Client: Which surface of this Streptomyces response regulator transcription factor does the antibody Fv cover?

Target: MRRTGELTPAERDVLCLLGAGLSNAEIADQLYLSAGTVKAHISRILTRTGCATRVQAAVLAHEAGLLTNRWALP

Starting Fv: VH: QVQLQESGPGLVKPSQTLSLTCTVSAYSITSNYGWNWIRQHPGKGLEWIGYIRHDGKTKYNPSLKSRVTISRDTSKNQFSLKLSSVTAADTAVYYCARSEYRHALDSWGQGTTLTVSS VL: DIQMTQSPSSLSASVGDRVTITCRASQNVKFFLAWYQQKPGKVPKPLIYSASRLQSGVPSRFSGSGSGTDFTLTISSLQPEDVATYFCHQSFGSSWTFGAGTKLELK

The two are predicted to dock like this:
């Protein structure tokens, strides 16, 4: 079941860094975004993936291989 | 292939303001990158001065922050460094460089030497 | 401010040797660590980003490892063209900082 297939590219980037253990402020700094924008992306990610918590979303990122696919390749 | 080119005076007197410009080709400075100034002192390592982001937000090295302004002119696709109250300690090769979203400095200018001398 | 300590400050090695250069951060920088090569009279060239990712066009004999505070750049088989100074760079903190560099020479 592909719970991440409905995410926008920006949402997938946020989910990837969230799974890598970054805070909202660190994600914002990495992606050249505001902290408020990152918080909004995380809220949409939780809704679209059916995750209730940030921890569940981080587990999903690992299970979907997002860290490997986004940050493992140049 | 983004290209960056520094330009400036080469020689500046103590207490004056150093002003350098980086001209960017093949990419807009409003594309989602950071636009950085970095310097290298004679026979020494590299020092990050600061950047201006695609959206105009700046970040400066705290040790230089009181003397540094980085600005941009989007119509000319240029960003600039002003460093006030220069001393001999500011003599260095100055580079402009682009940082991508993972913060790698993936493209560098050729560098321009700036000497502060009486 | 996050300080980056490189070791060694210089080294000599022979063609074909495995060369290891290390970098230690004074605070946890996660994987936001890059390596740059600077040949004499030239501009710095990116080698490694995100601690272990090879920049496009960089030979596969270069590799990076580590996370957090301890990082390593490895050249698996030294070539004559690898004579250069190598710098690490952290981009996690509020001020980005470089290591002092490691000068690599041929024996």
């Amino acid at each position: 079941m592909r719970r991440t297939g409905e995410l926008t590219p920006a949402e997938r980037d946020v989910l990837c860094l969230l799974g890598a253990g970054l805070s909202n402020a660190e994600i914002a700094d990495q992606l050249y975004l505001s902290a408020g924008t990152v918080k909004a992306h995380i809220s949409r990610i939780l809704t679209r993936t059916g995750c209730a918590t940030r921890v569940q979303a981080a587990v999903l990122a690992h299970e979907a291989g997002l860290l490997t696919n986004r940050w493992a390749l140049p | 292939q983004v290209q960056l080119q520094e330009s400036g005076p080469g020689l500046v007197k103590p207490s004056q303001t150093l002003s350098l410009t980086c001209t960017v080709s093949a990419y807009s400075i409003t594309s989602n990158y950071g636009w950085n100034w970095i310097r290298q002192h004679p026979g020494k390592g590299l020092e990050w001065i600061g950047y201006i982001r695609h959206d105009g937000k700046t970040k400066y090295n705290p040790s230089l922050k009181s003397r540094v302004t980085i600005s941009r002119d989007t119509s000319k696709n240029q960003f600039s460094l002003k460093l006030s109250s220069v001393t001999a300690a500011d003599t260095a090769v100055y580079y402009c460089a682009r940082s991508e979203y993972r913060h790698a400095l993936d493209s560098w200018g050729q560098g321009t030497t700036l000497t502060v001398s009486s | 401010d996050i300080q980056m300590t490189q070791s060694p400050s210089s080294l000599s090695a022979s063609v074909g040797d495995r060369v290891t250069i290390t970098c230690r951060a004074s605070q946890n920088v996660k994987f936001f660590l890059a390596w740059y090569q600077q040949k004499p009279g030239k501009v710095p060239k990116p080698l490694i980003y995100s601690a272990s990712r090879l920049q496009s066009g960089v030979p596969s004999r270069f590799s990076g490892s580590g996370s957090g505070t301890d990082f390593t750049l490895t050249i698996s088989s030294l070539q004559p063209e690898d004579v250069a100074t190598y710098f690490c760079h952290q981009s996690f903190g509020s001020s980005w900082t470089f290591g002092a560099g490691t000068k690599l020479e041929l024996k």

Consultant: A patch of helix and loop: the heavy chain meets target Asp29 through Tyr32, and the light chain covers target Leu17, Leu22, Gln30 and Trp71. Numbering is sequential along each chain. Structures and outcomes alike are computed, with nothing measured in a lab.

Client: How does a candidate fare with heavy-chain Gly34 to Ala and Ser99 to Pro, plus light-chain Phe32 to Tyr and Ser50 to Asn?

Consultant: Predicted affinity is far lower, and no reliable pose emerges. Heavy-chain Ser99 makes two hydrogen bonds with target Tyr32, and proline has neither its hydroxyl nor its backbone NH. That may matter, but any of the four replacements could contribute.

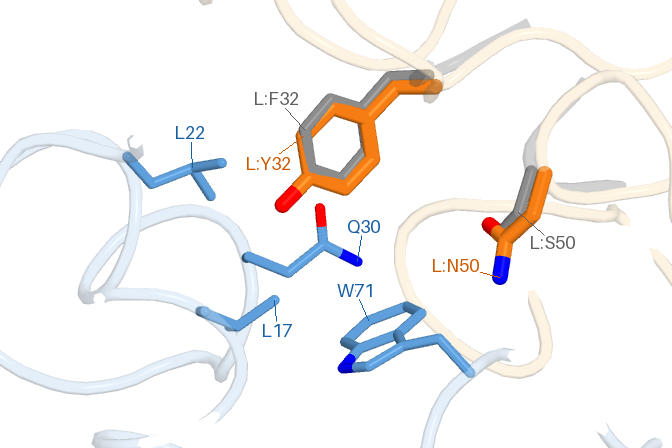
Light-chain Phe32 to Tyr and Ser50 to Asn, overlaid on the parent's pose near target Leu17, Leu22, Gln30 and Trp71, with old side chains gray, new ones orange and target residues blue. The close-ups each come from a single predicted structure, whose polar contacts are dashed; the text counts only contacts that most of the models share.

Client: What about light-chain Lys30 to Ile alone?

Consultant: Predicted affinity is higher, making this the parent. Lysine has no stable contact, whereas isoleucine brushes target Cys16, Leu17, Ala20 and Leu67, a nonpolar patch that probably prefers an uncharged neighbor. The pose shifts: light-chain Ser67 and Ser91 gain hydrogen bonds to target Thr68 and Gln30, while heavy-chain Lys59 loses its salt bridge with target Asp29.

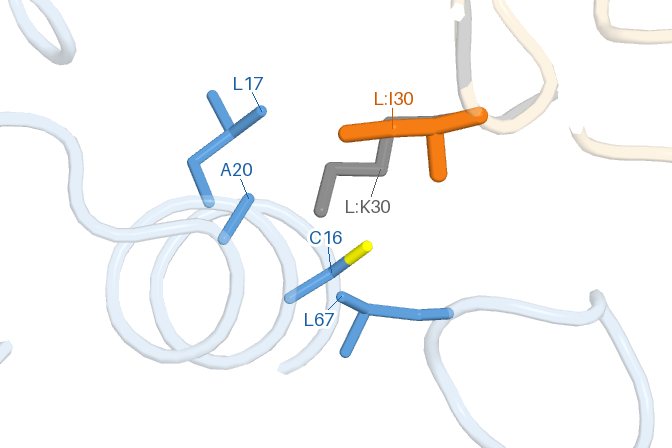
Light-chain Lys30 to Ile near target Cys16, Leu17, Ala20 and Leu67, with the old binder overlaid on the new pose.

Client: And heavy-chain Glu100 to Pro with light-chain Ser52 to Leu?

Consultant: The pair gives higher predicted affinity and is carried forward. Leucine rests against target Asn69 where serine forms a hydrogen bond, and light-chain Arg53 gains contact with target Leu73. Proline, like glutamate, only grazes target Tyr32. Added packing may help, though neither replacement is isolated.

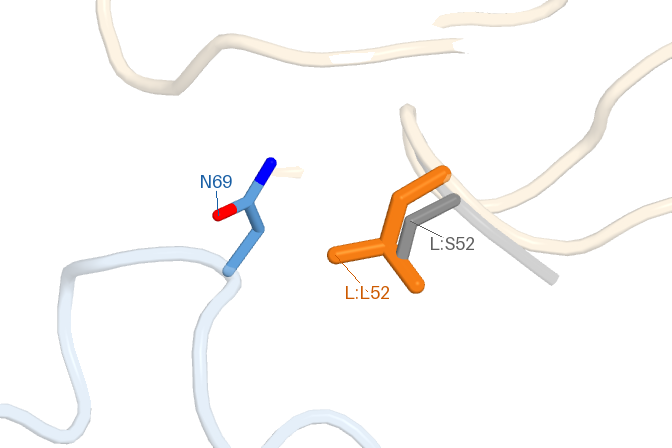
Light-chain Ser52 to Leu beside target Asn69.

Client: Suppose we take heavy-chain Arg102 to Ser and His103 to Arg, with light-chain Phe31 to Lys and Arg53 to Asn?

Consultant: Predicted affinity is lower, so the parent stays. Heavy-chain position 102 loses its salt bridge to target Asp13, and 103 loses one of two hydrogen bonds to target Gln30. Light-chain Asn53 lets go of target Leu73 and Pro74. Light-chain Lys31 trades packing against target Cys16 for a salt bridge to Asp13 and contact with Asn69, apparently too little compensation.

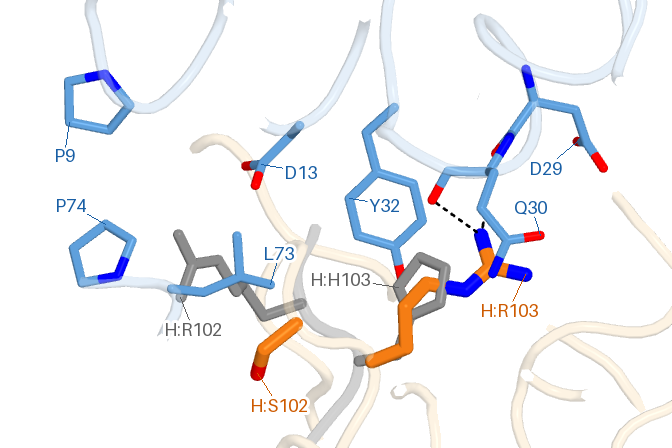
Heavy-chain His103 to Arg and Arg102 to Ser, with target residues including Asp13, Gln30 and Tyr32.

Client: What happens with heavy-chain Tyr101 to Glu, plus light-chain Leu52 to Ser and Trp96 to Glu?

Consultant: Predicted affinity is essentially unchanged, and the parent is retained. Heavy-chain Glu101 still touches target Leu31, but loses tyrosine's contact with Tyr32 and puts a like charge beside Asp13 in place of a hydrogen bond. Light-chain position 96 gives up a faint contact. New hydrogen bonds, from light-chain Ser50 and Ser52 to target Asn69 and light-chain Gly93 to target Gln30, may offset the losses.

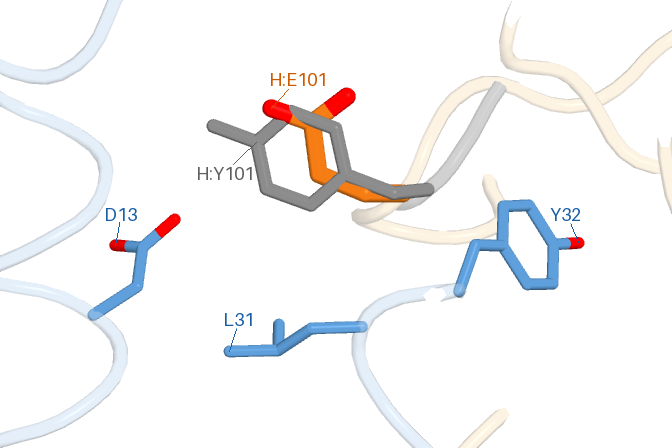
Heavy-chain Tyr101 to Glu near target Asp13, Leu31 and Tyr32.

Client: How about heavy-chain His103 to Ile and light-chain Phe92 to Val?

Consultant: This candidate has lower predicted affinity and is dropped. Histidine hydrogen-bonds to target Gln30 and lies against Tyr32; isoleucine, with no polar side-chain atoms, keeps no lasting contact. Valine merely skims target Gln30, where the larger phenylalanine covers both it and Leu22. Either loss could explain the result.

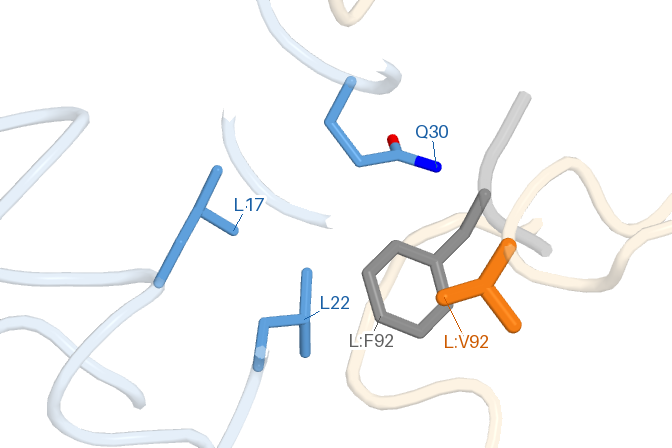
Light-chain Phe92 to Val near target Leu17, Leu22 and Gln30.

Client: And heavy-chain Gly34 to Phe and His103 to Leu, alongside light-chain Ile30 to Val and Phe92 to Gln?

Consultant: Far lower predicted affinity, without a dependable pose. Leucine cannot supply histidine's side-chain hydrogen bonding to target Gln30, and glutamine removes the ring covering target Leu22. A bulky group at heavy-chain 34, close to target Tyr32, may also cause crowding.

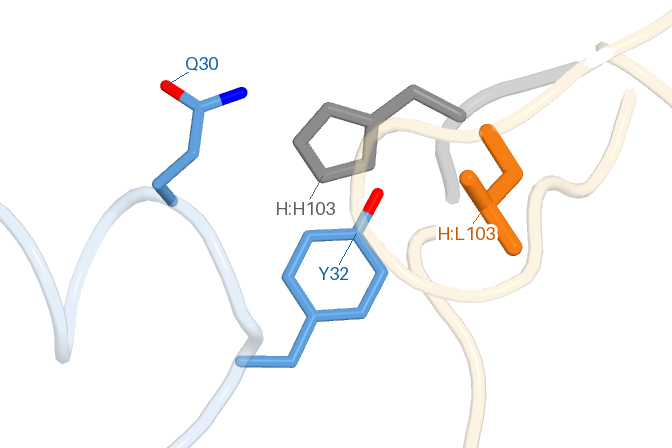
Heavy-chain His103 to Leu, overlaid on the parent's pose beside target Gln30 and Tyr32.

Client: What does heavy-chain Gly34 to Ile do together with heavy-chain Tyr101 to Ala?

Consultant: Predicted affinity is much lower, and the binder cannot be placed with confidence. Alanine removes the ring that contacts target Asp13, Leu31 and Tyr32. Yet the earlier candidate with glutamate there holds level, so I suspect the branched side chain replacing glycine, though this pair cannot prove it.

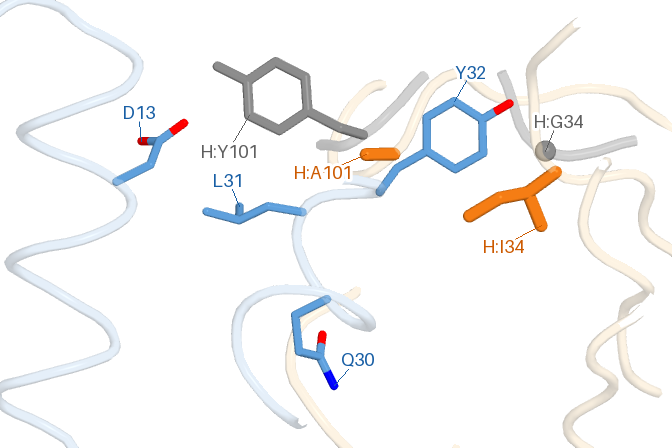
Heavy-chain Tyr101 to Ala and Gly34 to Ile near target Asp13, Gln30, Leu31 and Tyr32.

Client: What if heavy-chain Tyr101 to Glu, Arg102 to His and Ala104 to Glu accompany light-chain Trp96 to Glu?

Consultant: Predicted affinity is higher, and all four enter the parent. Heavy-chain His102 hydrogen-bonds to target Asp13 and sits against it, replacing arginine's salt bridge. Light-chain Gly93 gains a backbone hydrogen bond to target Gln30. However, heavy-chain Glu101 brings a like charge near target Asp13, and the other two glutamates make no persistent contact, so the contacts explain the gain only partly.

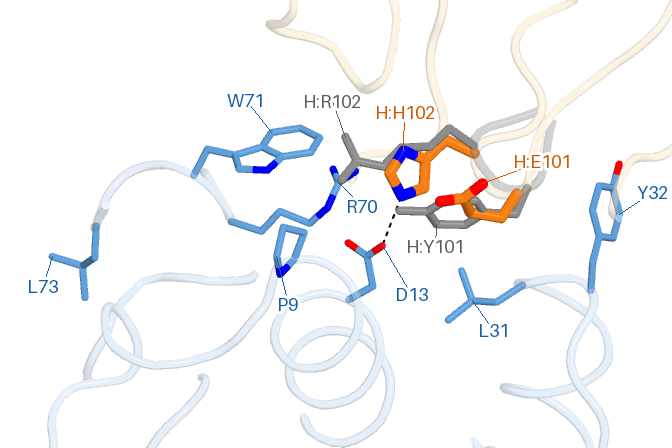
Heavy-chain Arg102 to His and Tyr101 to Glu, with target residues including Asp13, Leu31, Tyr32 and Trp71.

Client: What comes of light-chain Phe32 to Asp and Ser91 to Pro?

Consultant: The result is far lower predicted affinity and no trustworthy pose. In the parent, light-chain Phe32 nestles against target Leu17, Gln30 and Leu31, where burying a charge would probably be costly. Proline could also disturb the backbone hydrogen bond between light-chain 91 and target Gln30.

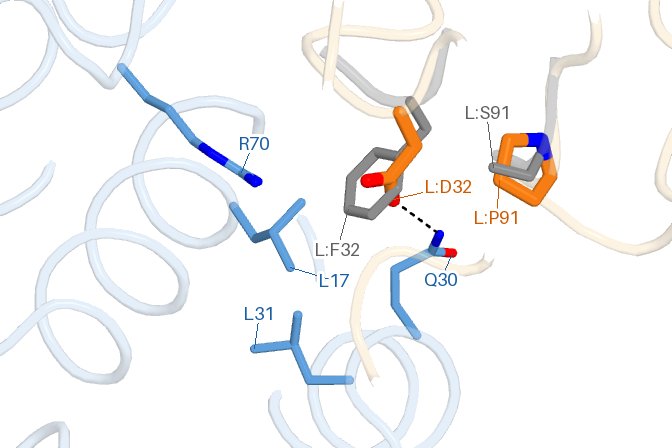
Light-chain Phe32 to Asp and Ser91 to Pro near target Leu17, Gln30, Leu31 and Arg70.

Client: And heavy-chain Lys59 to Arg with heavy-chain Ser99 to Asp?

Consultant: Predicted affinity is lower, leaving the parent in place. Arginine turns a glancing contact with target Asp29 into a salt bridge, and aspartate keeps the hydrogen bond to target Tyr32 while adding packing. But heavy-chain Glu101 leaves target Leu31, and heavy-chain His102 loses its hydrogen bond to target Asp13. Local gains may come at the expense of the surrounding loop.

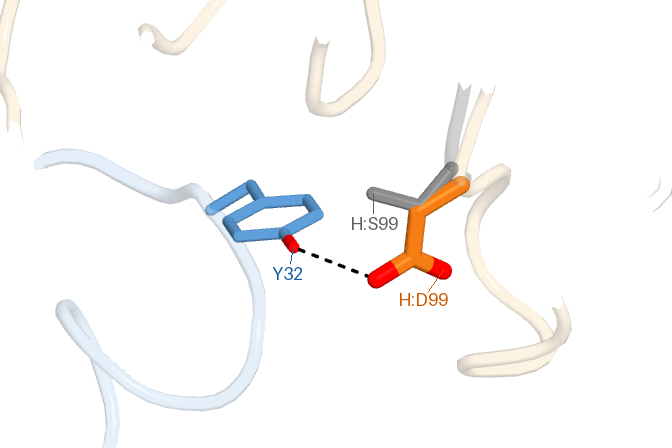
Heavy-chain Ser99 to Asp beside target Tyr32.

Client: How does heavy-chain Pro100 to Leu fare with light-chain Ile30 to Leu and Ser50 to Val?

Consultant: Higher predicted affinity makes this candidate the parent. Light-chain Leu30 settles against target Ala20, which isoleucine only brushes. Light-chain Val50 meets target Trp71 where serine has no regular contact, and light-chain Phe31 and Leu52 join it there. Heavy-chain position 100 still just grazes target Tyr32. Enclosing the tryptophan in nonpolar groups plausibly helps, though the three replacements cannot be separated.

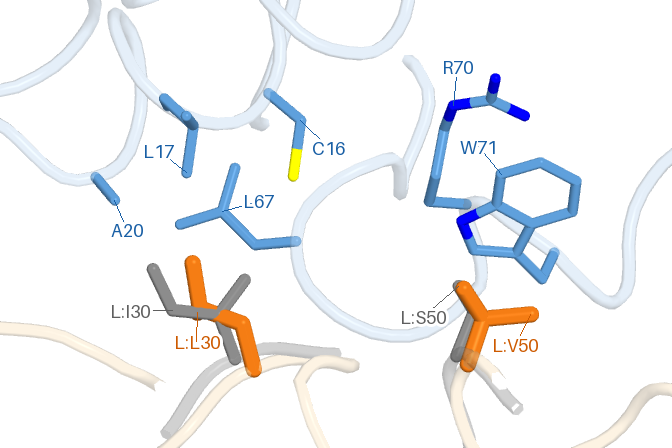
Light-chain Ile30 to Leu and Ser50 to Val, with target residues including Leu17, Ala20 and Trp71.

Client: Consider heavy-chain Gly34 to Asp, Tyr51 to Ser and Arg53 to Leu, with light-chain Phe32 to Trp.

Consultant: Predicted affinity is far lower, with the pose unresolved. Heavy-chain Tyr51 and Arg53 both flank target Tyr32, and the arginine also bonds to target Asp29 and the backbone of Ala28 and Leu33. Serine lacks the ring and leucine the polar tip. The aspartate and the larger tryptophan may fit poorly too.

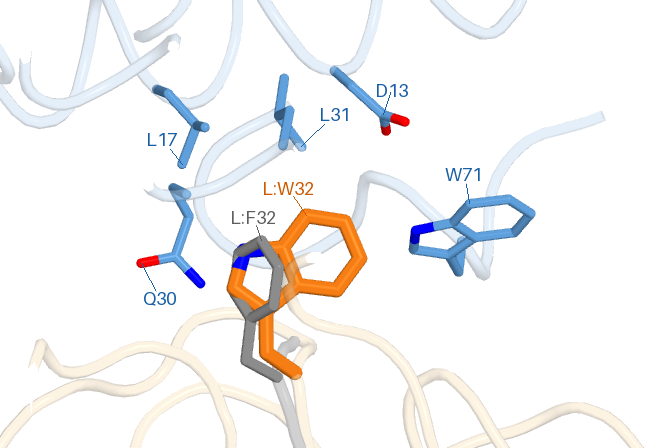
Light-chain Phe32 to Trp, overlaid on the parent's pose near target Asp13, Leu17, Gln30, Leu31 and Trp71.

Client: What about heavy-chain Arg53 to Thr, plus light-chain Leu52 to Phe, Ser91 to Ala and Gly93 to Trp?

Consultant: Here predicted affinity is much lower. Threonine still touches target Tyr32 but loses arginine's salt bridge and hydrogen bonds, although heavy-chain Lys57 picks up target Asp29. Light-chain Phe52 meets target Arg70 instead of Trp71 and Ala72. Light-chain Ala91 keeps its backbone hydrogen bond to target Gln30, while Trp93 loses glycine's. The damage is probably shared.

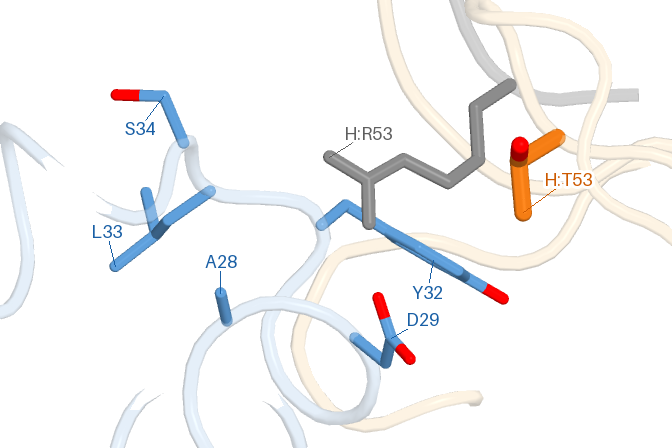
Heavy-chain Arg53 to Thr near target Ala28, Asp29, Tyr32, Leu33 and Ser34.

Client: And heavy-chain Gly34 to Trp and Tyr51 to Trp, with light-chain Leu30 to Thr and Phe31 to Tyr?

Consultant: Predicted affinity is again far lower, and no convincing pose appears. Two tryptophans could crowd target Tyr32. The light-chain replacements add hydroxyls where leucine meets target Ala20 and phenylalanine meets target Cys16, Arg70 and Trp71, largely nonpolar surroundings that may not welcome them.

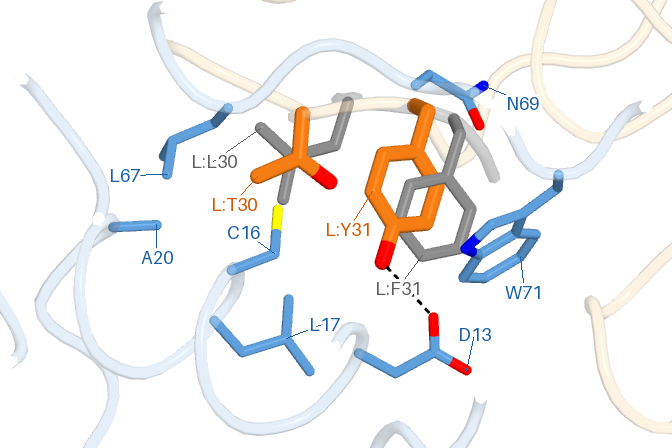
Light-chain Phe31 to Tyr and Leu30 to Thr, overlaid on the parent's pose, with target residues including Cys16, Ala20 and Trp71.

Client: Which design is best overall?

Consultant: The standing parent, with a confidently modelled interface and far higher predicted affinity than the start. It carries heavy-chain Leu100, Glu101, His102 and Glu104, and light-chain Leu30, Val50, Leu52 and Glu96.

Final Fv: VH: QVQLQESGPGLVKPSQTLSLTCTVSAYSITSNYGWNWIRQHPGKGLEWIGYIRHDGKTKYNPSLKSRVTISRDTSKNQFSLKLSSVTAADTAVYYCARSLEHHELDSWGQGTTLTVSS VL: DIQMTQSPSSLSASVGDRVTITCRASQNVLFFLAWYQQKPGKVPKPLIYVALRLQSGVPSRFSGSGSGTDFTLTISSLQPEDVATYFCHQSFGSSETFGAGTKLELK

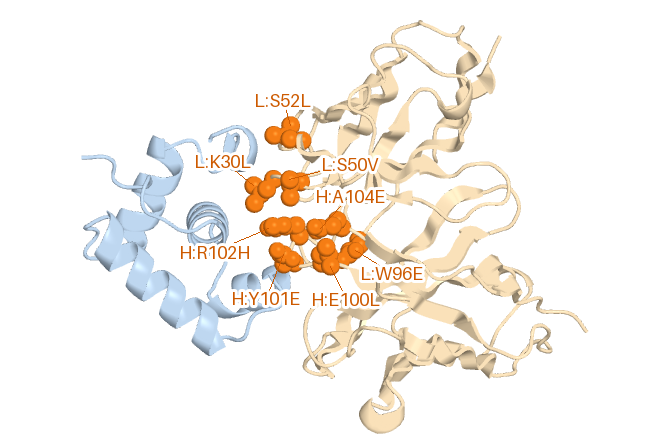
The final complex, target pale blue and binder pale orange, with side chains that differ from the start as orange spheres.

Client: So what does this target want from a binder?

Consultant: The predictions favor nonpolar light-chain side chains: leucine at 30 against target Ala20, phenylalanines at 31, 32 and 92 over target Cys16, Leu17 and Leu22, and Val50 and Leu52 around target Trp71. Light-chain Arg53 bonds to that tryptophan's backbone, while the backbone at light-chain 91 and 93 holds target Gln30.

They also favor heavy-chain Tyr51, Arg53, Ser99 and His103 around target Tyr32, with the arginine reaching target Asp29 and a hydrogen-bonding partner for target Asp13 at heavy-chain 102.

They argue against charge at light-chain 30 and against replacing heavy-chain Gly34, Arg53 or His103, or light-chain Phe32. Every candidate altering that glycine loses its pose, but always alongside other replacements, so only the light-chain 30 preference rests on an isolated change.